The target is the plasmid stabilization system protein ParE from Alphaproteobacteria.

Target sequence: MRVAFSTEARRDLRYIAVFISADSLGAAFKLVGELETACLGLADHPQRYELVPGFEHLAYRRRPLGNYAIIYAVSDTILIVRVLHSAMDLSTALGD

Starting antibody Fv, with the heavy and light chains each numbered sequentially: VH: EVTLKESGPALVKPTQTLTLTCTFSGFSLDFGIGVDGWIRQPPGKALEWLANILFDDKIYYNPSLKNRLTISKDTSKNQVVLTMTNMDPVDTATYYCARLTIQNPYVWGQGTMVTVSS VL: DIQMTQSPSSLSASVGDRVTITCLASEDIDDNLAWYQQKPGKAPKLLIYAADTLESGVPSRFSGSGSGTDYTLTISSLQPEDFATYYCQQYYGSEWTFGGGTKVEIK

Predicted starting complex, target first:
Amino acid sequence: MRVAFSTEARRDLRYIAVFISADSLGAAFKLVGELETACLGLADHPQRYELVPGFEHLAYRRRPLGNYAIIYAVSDTILIVRVLHSAMDLSTALGD
Amino acid sequence: EVTLKESGPALVKPTQTLTLTCTFSGFSLDFGIGVDGWIRQPPGKALEWLANILFDDKIYYNPSLKNRLTISKDTSKNQVVLTMTNMDPVDTATYYCARLTIQNPYVWGQGTMVTVSS
Amino acid sequence: DIQMTQSPSSLSASVGDRVTITCLASEDIDDNLAWYQQKPGKAPKLLIYAADTLESGVPSRFSGSGSGTDYTLTISSLQPEDFATYYCQQYYGSEWTFGGGTKVEIK
Repeated sequence: MRVAFSTEARRDLRYIAVFISADSLGAAFKLVGELETACLGLADHPQRYELVPGFEHLAYRRRPLGNYAIIYAVSDTILIVRVLHSAMDLSTALGD
Repeated sequence: EVTLKESGPALVKPTQTLTLTCTFSGFSLDFGIGVDGWIRQPPGKALEWLANILFDDKIYYNPSLKNRLTISKDTSKNQVVLTMTNMDPVDTATYYCARLTIQNPYVWGQGTMVTVSS
Repeated sequence: DIQMTQSPSSLSASVGDRVTITCLASEDIDDNLAWYQQKPGKAPKLLIYAADTLESGVPSRFSGSGSGTDYTLTISSLQPEDFATYYCQQYYGSEWTFGGGTKVEIK
């Protein structure tokens, strides 16, 4: 099963990289690499993470990793919808 | 597969400006999170970092050379360009471009030898 | 900037020997360290990144270890094709720095 990244998810990862790289380029690459690996790893057993409450009609699921959450949907492909800091209000970030 | 290739003059006279171009194949520079850098190596000597341009367009130079260096990125041509002013015979070296990415942490060009002599 | 002190500057060893090369960073680089092999007339070839992750296609006799400021490249059983110069490089900061290199000669 293939994993695709939305424009928004790619933008999220770039923003995380910019934010962390202010401290360390290496730390930014390590974190974004871990997030990307976790996204690609959803090709294996993609329905193992819980649905996002309030967004079941979109089939959004949430994989936590550290201080971040990967929001994705499973159909004939796996779409990475967003990569968000876990403190963010999901209804605001996903509801627009 | 990502590949990098340096191009520029093999011979430069003292005081002239060197311009080197790194052309990328196998991905687009306007996409992705990466760092594009230039490194040189004088014959028989260690590797010396020159400059980096980051994915957010921040630029960093080797402090000992910063007044002589300019790095830029042309995403429409898939190229990174290094300019070095006031060349001197001690700047004779092989010049490499390199890219650090999350997926391919260190891809190097084959290098281009630049000789500075009158 | 972050200084990288690489030792030894050169060594001679026999085929089958265990070879150890060290790099000391002037500050904690959080495993953001790469090791390269360079043969005469060639571009550097990545061996190890993230301090201990072996690049695809690199023989398993190469390994990396260490953390913080102290890092080590080990060749468990030196082969004739391993004579080369080895460099470490930190990429923790946005300004890259290289070690001075270690020339490995086969007796």

All structures and outcomes here are computed predictions, and none has been checked by experiment.

The first step changes light Tyr92 to Lys in CDR-L3, and the ranking is about the same. Lys gives up the tyrosine's packing and hydrogen bond with target Ser24 but keeps the backbone-to-backbone hydrogen bonds to target Leu25 and Gly26. These need no particular side chain, which may explain the tolerance. The starting design remains the current lead.

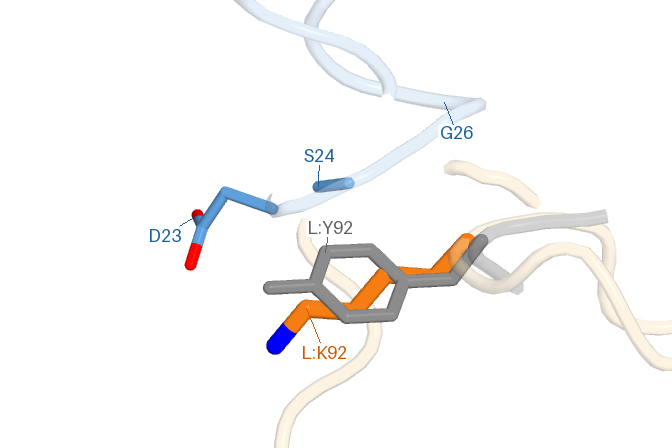
Light Tyr92 to Lys, with the old side chain in gray, the new one in orange, and target Asp23, Ser24 and Gly26 in blue. Here and below, any dashes link polar atoms that lie close in one sampled model; some don't hold up in repeat predictions, and the text doesn't count them.

The next step combines heavy Val35 to Ile with light Tyr91 to Ile, and the design ranks lower. In the current lead, heavy Val35 in CDR-H1 rests against target Leu25 and Phe29, while light Tyr91 in CDR-L3 forms a main-chain hydrogen bond with target Gly26. The variant cannot be placed reliably on ParE, and this step alone cannot assign blame.

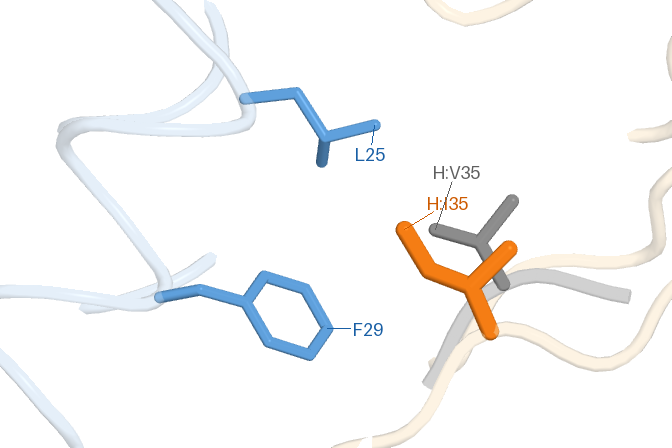
Heavy Val35 to Ile, with target Leu25 and Phe29.

Heavy Val35 to Ile on its own also ranks lower, again without a dependable model of the complex. Ile is just one methylene larger than Val, so space beside target Leu25 and Phe29 is probably tight.

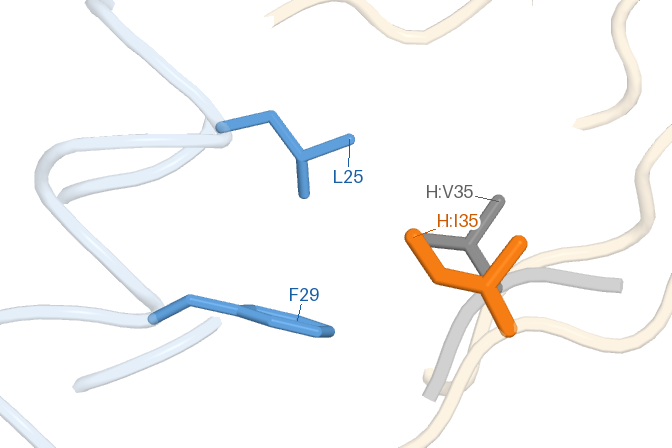
Heavy Val35 to Ile, beside target Leu25 and Phe29.

With heavy Phe55 to Trp in CDR-H2, the modelled interface deteriorates. Phe lies against target Arg14, Ala17, Val18 and Phe29, and its backbone hydrogen-bonds to that arginine. The larger indole may not fit this helical surface, though the variant's placement is too uncertain to show it.

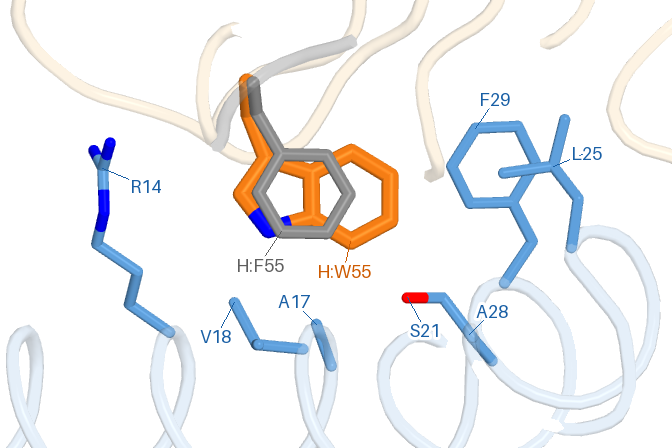
Heavy Phe55 to Trp, among target residues including Arg14, Ala17, Val18 and Phe29.

Changing heavy Ile33 to Tyr in CDR-H1 leaves the ranking essentially level. Both side chains contact target Leu13, Arg14 and Ala17. Tyr trades target Phe29 for Val32 and adds a hydrogen bond to the backbone of target Arg14. Gains and losses seem to cancel, and Ile stays.

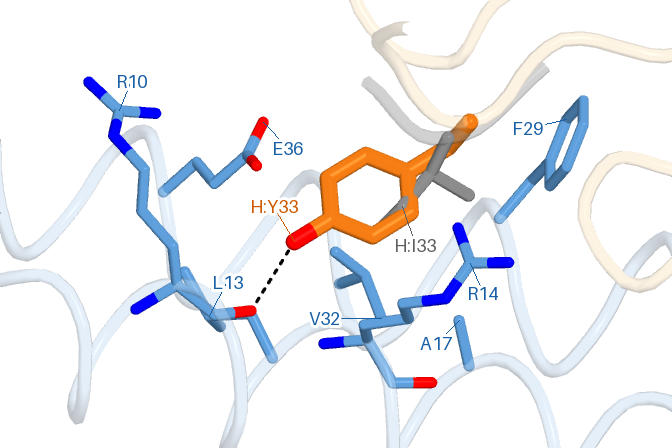
Heavy Ile33 to Tyr, with target residues including Leu13, Arg14, Ala17, Phe29 and Val32.

Light Asn32 to Ser, in CDR-L1, ranks far higher. Asn sits against target Gly26, whereas Ser only grazes target Gly26 and Ala27, and light Tyr91 now packs against that glycine. Because glycine has no side chain, it allows a close approach, and shortening light residue 32 plausibly lets the tyrosine settle in. This variant becomes the current lead.

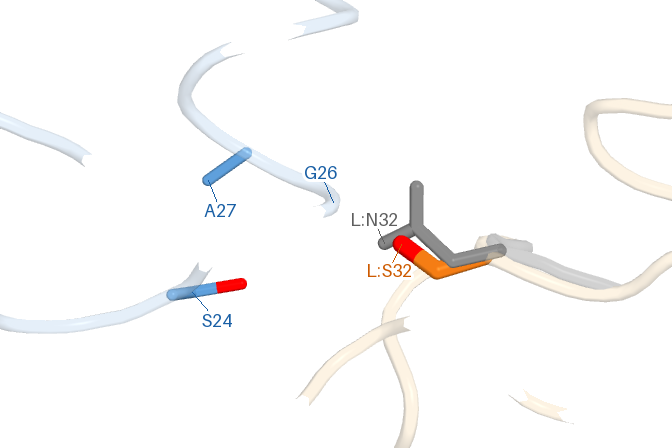
Light Asn32 to Ser, with target Ser24, Gly26 and Ala27.

After heavy Leu100 to Met in CDR-H3, the modelled interface improves. Leu reaches target Phe29, while the longer, unbranched Met reaches target Leu25 as well, apparently covering this hydrophobic patch more fully. Elsewhere, heavy Phe31 gains packing against target Phe5, Arg10 and Leu13, which may also contribute. The replacement is carried forward.

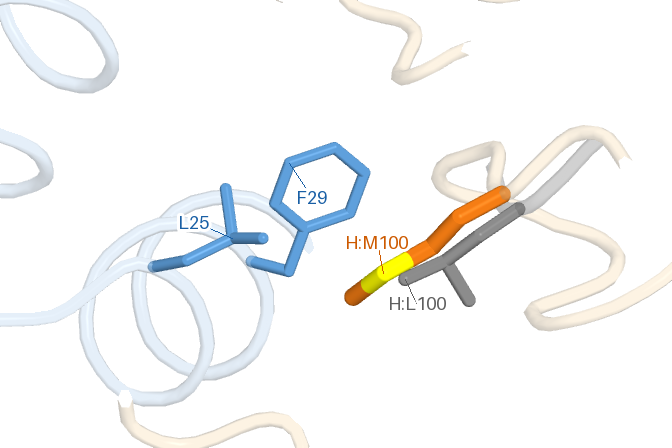
Heavy Leu100 to Met, with target Leu25 and Phe29.

Heavy Gly34 to Ser makes no appreciable difference. Either residue at this CDR-H1 position only brushes target Phe29, so the small added side chain seems to fit without adding anything useful. The current lead keeps Gly.

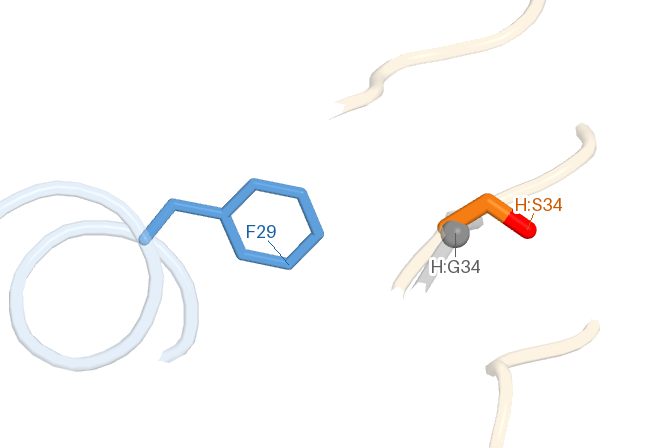
Heavy Gly34 to Ser, near target Phe29.

Pairing heavy Val35 to Thr with light Tyr91 to Arg gives a design that ranks far lower. No trustworthy arrangement of the complex emerges, so any explanation rests on the old contacts. Thr would bring a hydroxyl to the nonpolar target Leu25 and Phe29, and Arg would put a flexible, charged chain where Tyr covers target Gly26. Either or both could be responsible.

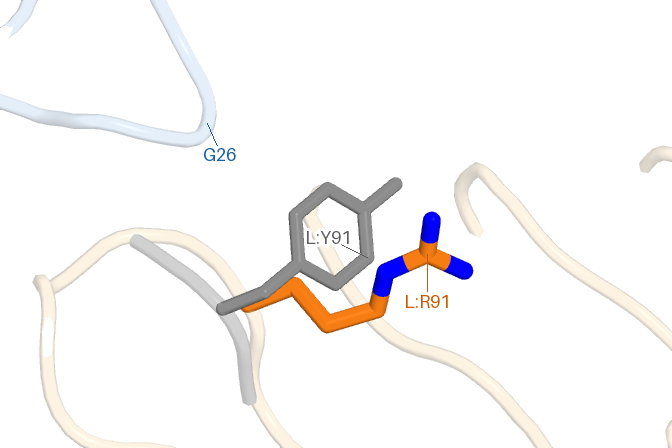
Light Tyr91 to Arg, with target Gly26.

The ranking holds steady with heavy Leu29 to Glu in CDR-H1. Leu makes only glancing contact with target Phe5, Arg10 and Glu36, and Glu forms a salt bridge with that arginine. The charge pair may merely repay the cost of shedding water. The replacement is not kept.

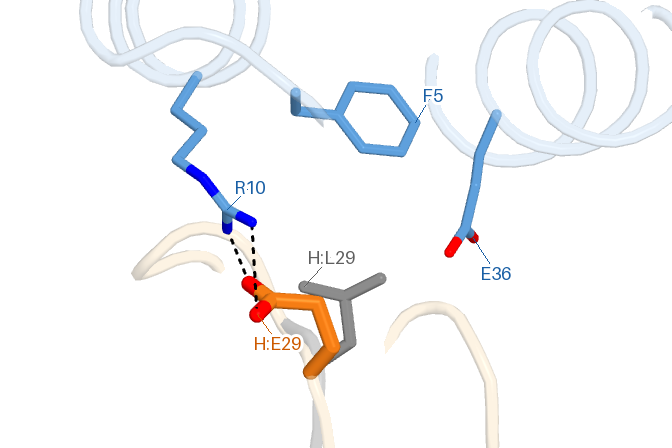
Heavy Leu29 to Glu, with target Phe5, Arg10 and Glu36.

Heavy Phe55 to Ile makes the modelled interface deteriorate sharply. The backbone hydrogen bond to target Arg14 and the contact with target Val18 survive, but packing against target Ala17 and Phe29 disappears, and heavy Leu54 loses its hold on target Leu25. Since Trp also ranks lower here, the position appears to need the size and shape of Phe as well as its hydrophobicity.

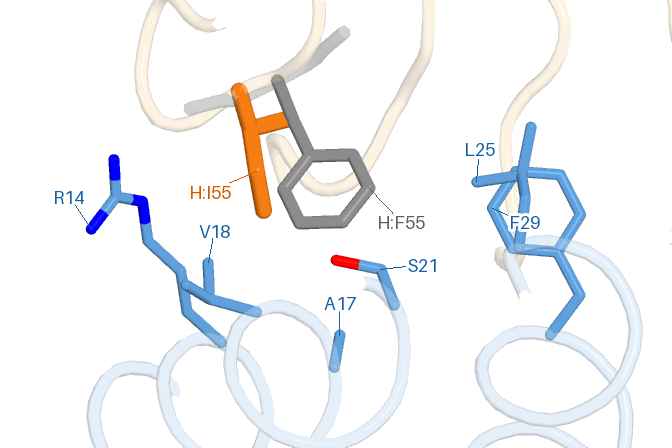
Heavy Phe55 to Ile, with target Arg14, Ala17, Val18, Ser21, Leu25 and Phe29.

Heavy Asp56 to Met, together with heavy Met100 to Leu, ranks lower. In CDR-H2, Asp56 only skims target Arg14, Val18 and Ser21, whereas Met packs against the valine. Heavy Phe55 also gains packing with target Arg14, and light Asp30 forms a salt bridge with target Lys30. However, heavy residue 100 no longer reaches target Leu25, and heavy Phe31 leaves target Phe5, Arg10 and Leu13. These losses undo the earlier gains, which points to the return of Leu, although heavy Met56 is not tested alone.

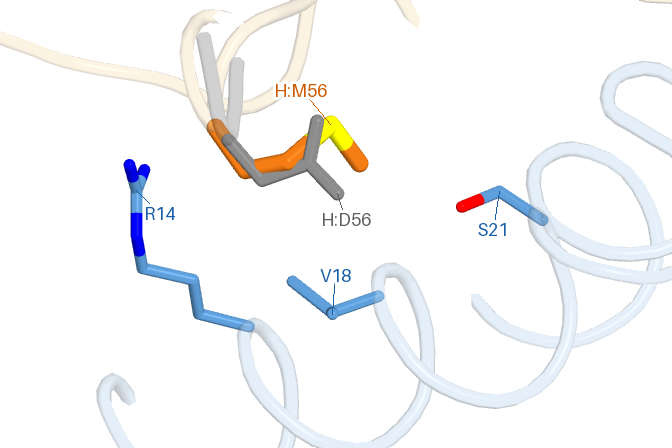
Heavy Asp56 to Met, with target Arg14, Val18 and Ser21.

When the step is heavy Met100 to Lys, the modelled interface deteriorates. Lys keeps contact with target Phe29 but not target Leu25, and heavy Phe55 comes away from target Phe29. Lys is long and flexible like Met, so its charged tip is the likely mismatch with this nonpolar patch.

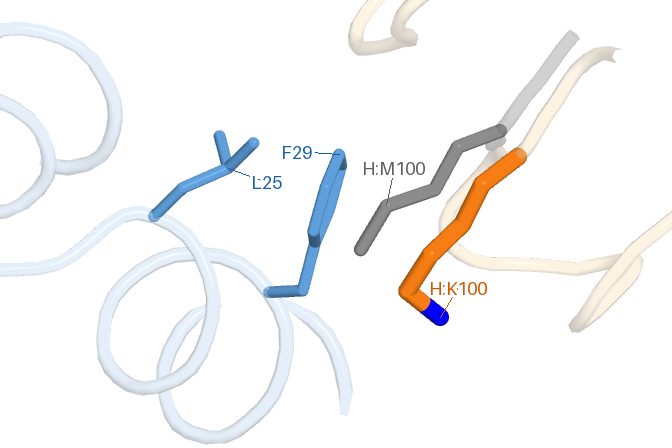
Heavy Met100 to Lys, with target Leu25 and Phe29.

Heavy Leu54 to Val in CDR-H2 ranks lower. Leu sits against target Leu25, which the shorter Val scarcely reaches. Heavy Gln103 picks up packing with target Glu36, but this apparently does not compensate, and Leu stays.

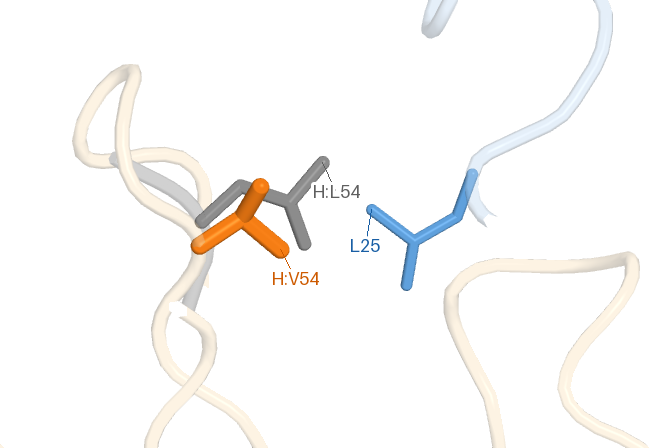
Heavy Leu54 to Val, with target Leu25.

A step joining heavy Asp30 to Leu with light Gly93 to Ser ranks higher. In CDR-H1, Asp30 has no consistent target contact, whereas Leu lies against target Glu36. Heavy Phe31 gains contact with target Val32, while heavy Gln103 loses its hydrogen bond to target Glu36. In CDR-L3, Gly and Ser alike only graze target Leu25. Added packing and one less negative charge near the glutamate could explain the result, but neither replacement is isolated. Both enter the current lead.

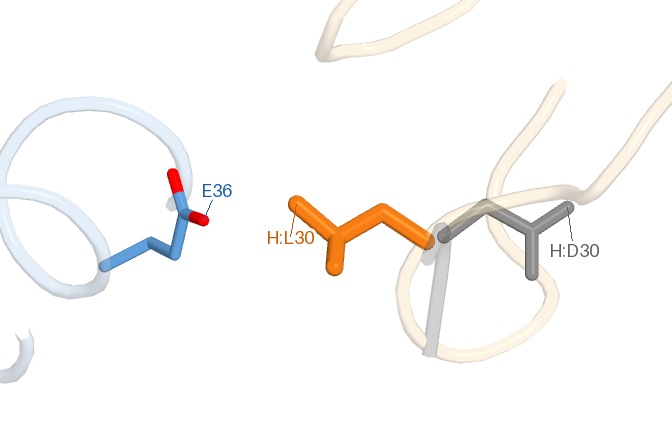
Heavy Asp30 to Leu, with target Glu36.

With heavy Ile102 to Val in CDR-H3, the design ranks about level. Both residues pack against target Phe29 and Val32, suggesting that the extra carbon of Ile is dispensable here. The current lead is unchanged.

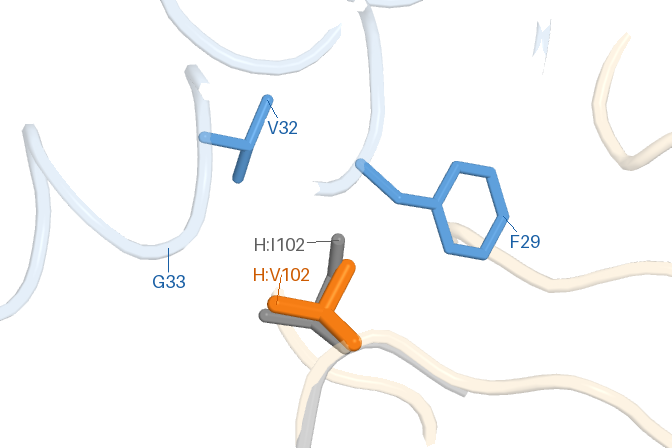
Heavy Ile102 to Val, with target Phe29, Val32 and Gly33.

The best design overall carries light Asn32 to Ser, heavy Leu100 to Met, heavy Asp30 to Leu and light Gly93 to Ser. It ranks far higher than the start, and its interface is predicted with confidence.

Its sequence: VH: EVTLKESGPALVKPTQTLTLTCTFSGFSLLFGIGVDGWIRQPPGKALEWLANILFDDKIYYNPSLKNRLTISKDTSKNQVVLTMTNMDPVDTATYYCARMTIQNPYVWGQGTMVTVSS VL: DIQMTQSPSSLSASVGDRVTITCLASEDIDDSLAWYQQKPGKAPKLLIYAADTLESGVPSRFSGSGSGTDYTLTISSLQPEDFATYYCQQYYSSEWTFGGGTKVEIK

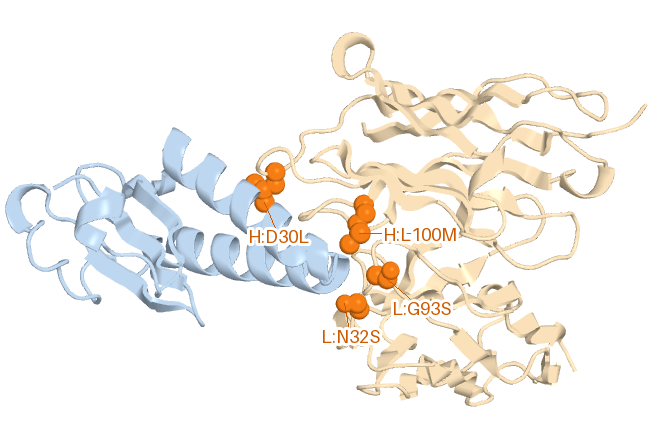
The whole final complex, with the target in pale blue, the binder in pale orange, and side chains that differ from the start as orange spheres.

Against ParE, the predictions favor closely fitted nonpolar side chains around target Leu25 and Phe29 and the neighboring Ala17 and Val18. On the heavy chain, that means compact Val at 35, Leu at 54, a phenyl ring at 55 and flexible, uncharged Met at 100. Heavy 33 accepts Ile or Tyr, and heavy 102 accepts Ile or Val. Heavy Phe31 extends the modelled interface across target Phe5, Arg10, Leu13, Val32 and Glu36. Beside it, heavy Leu30 is favored, though tested only with light Ser93.

On the light chain, the predictions favor small Ser at 32, with Tyr91 lying against target Gly26 and the backbone of light 91 and 92 hydrogen-bonding to the target's main chain. They offer no clear reward for a salt bridge from heavy 29. The changes to avoid, by these predictions, are extra bulk at heavy 35 or 55, loss of the ring at heavy 55, a shorter side chain at heavy 54, and branched Leu or charged Lys at heavy 100.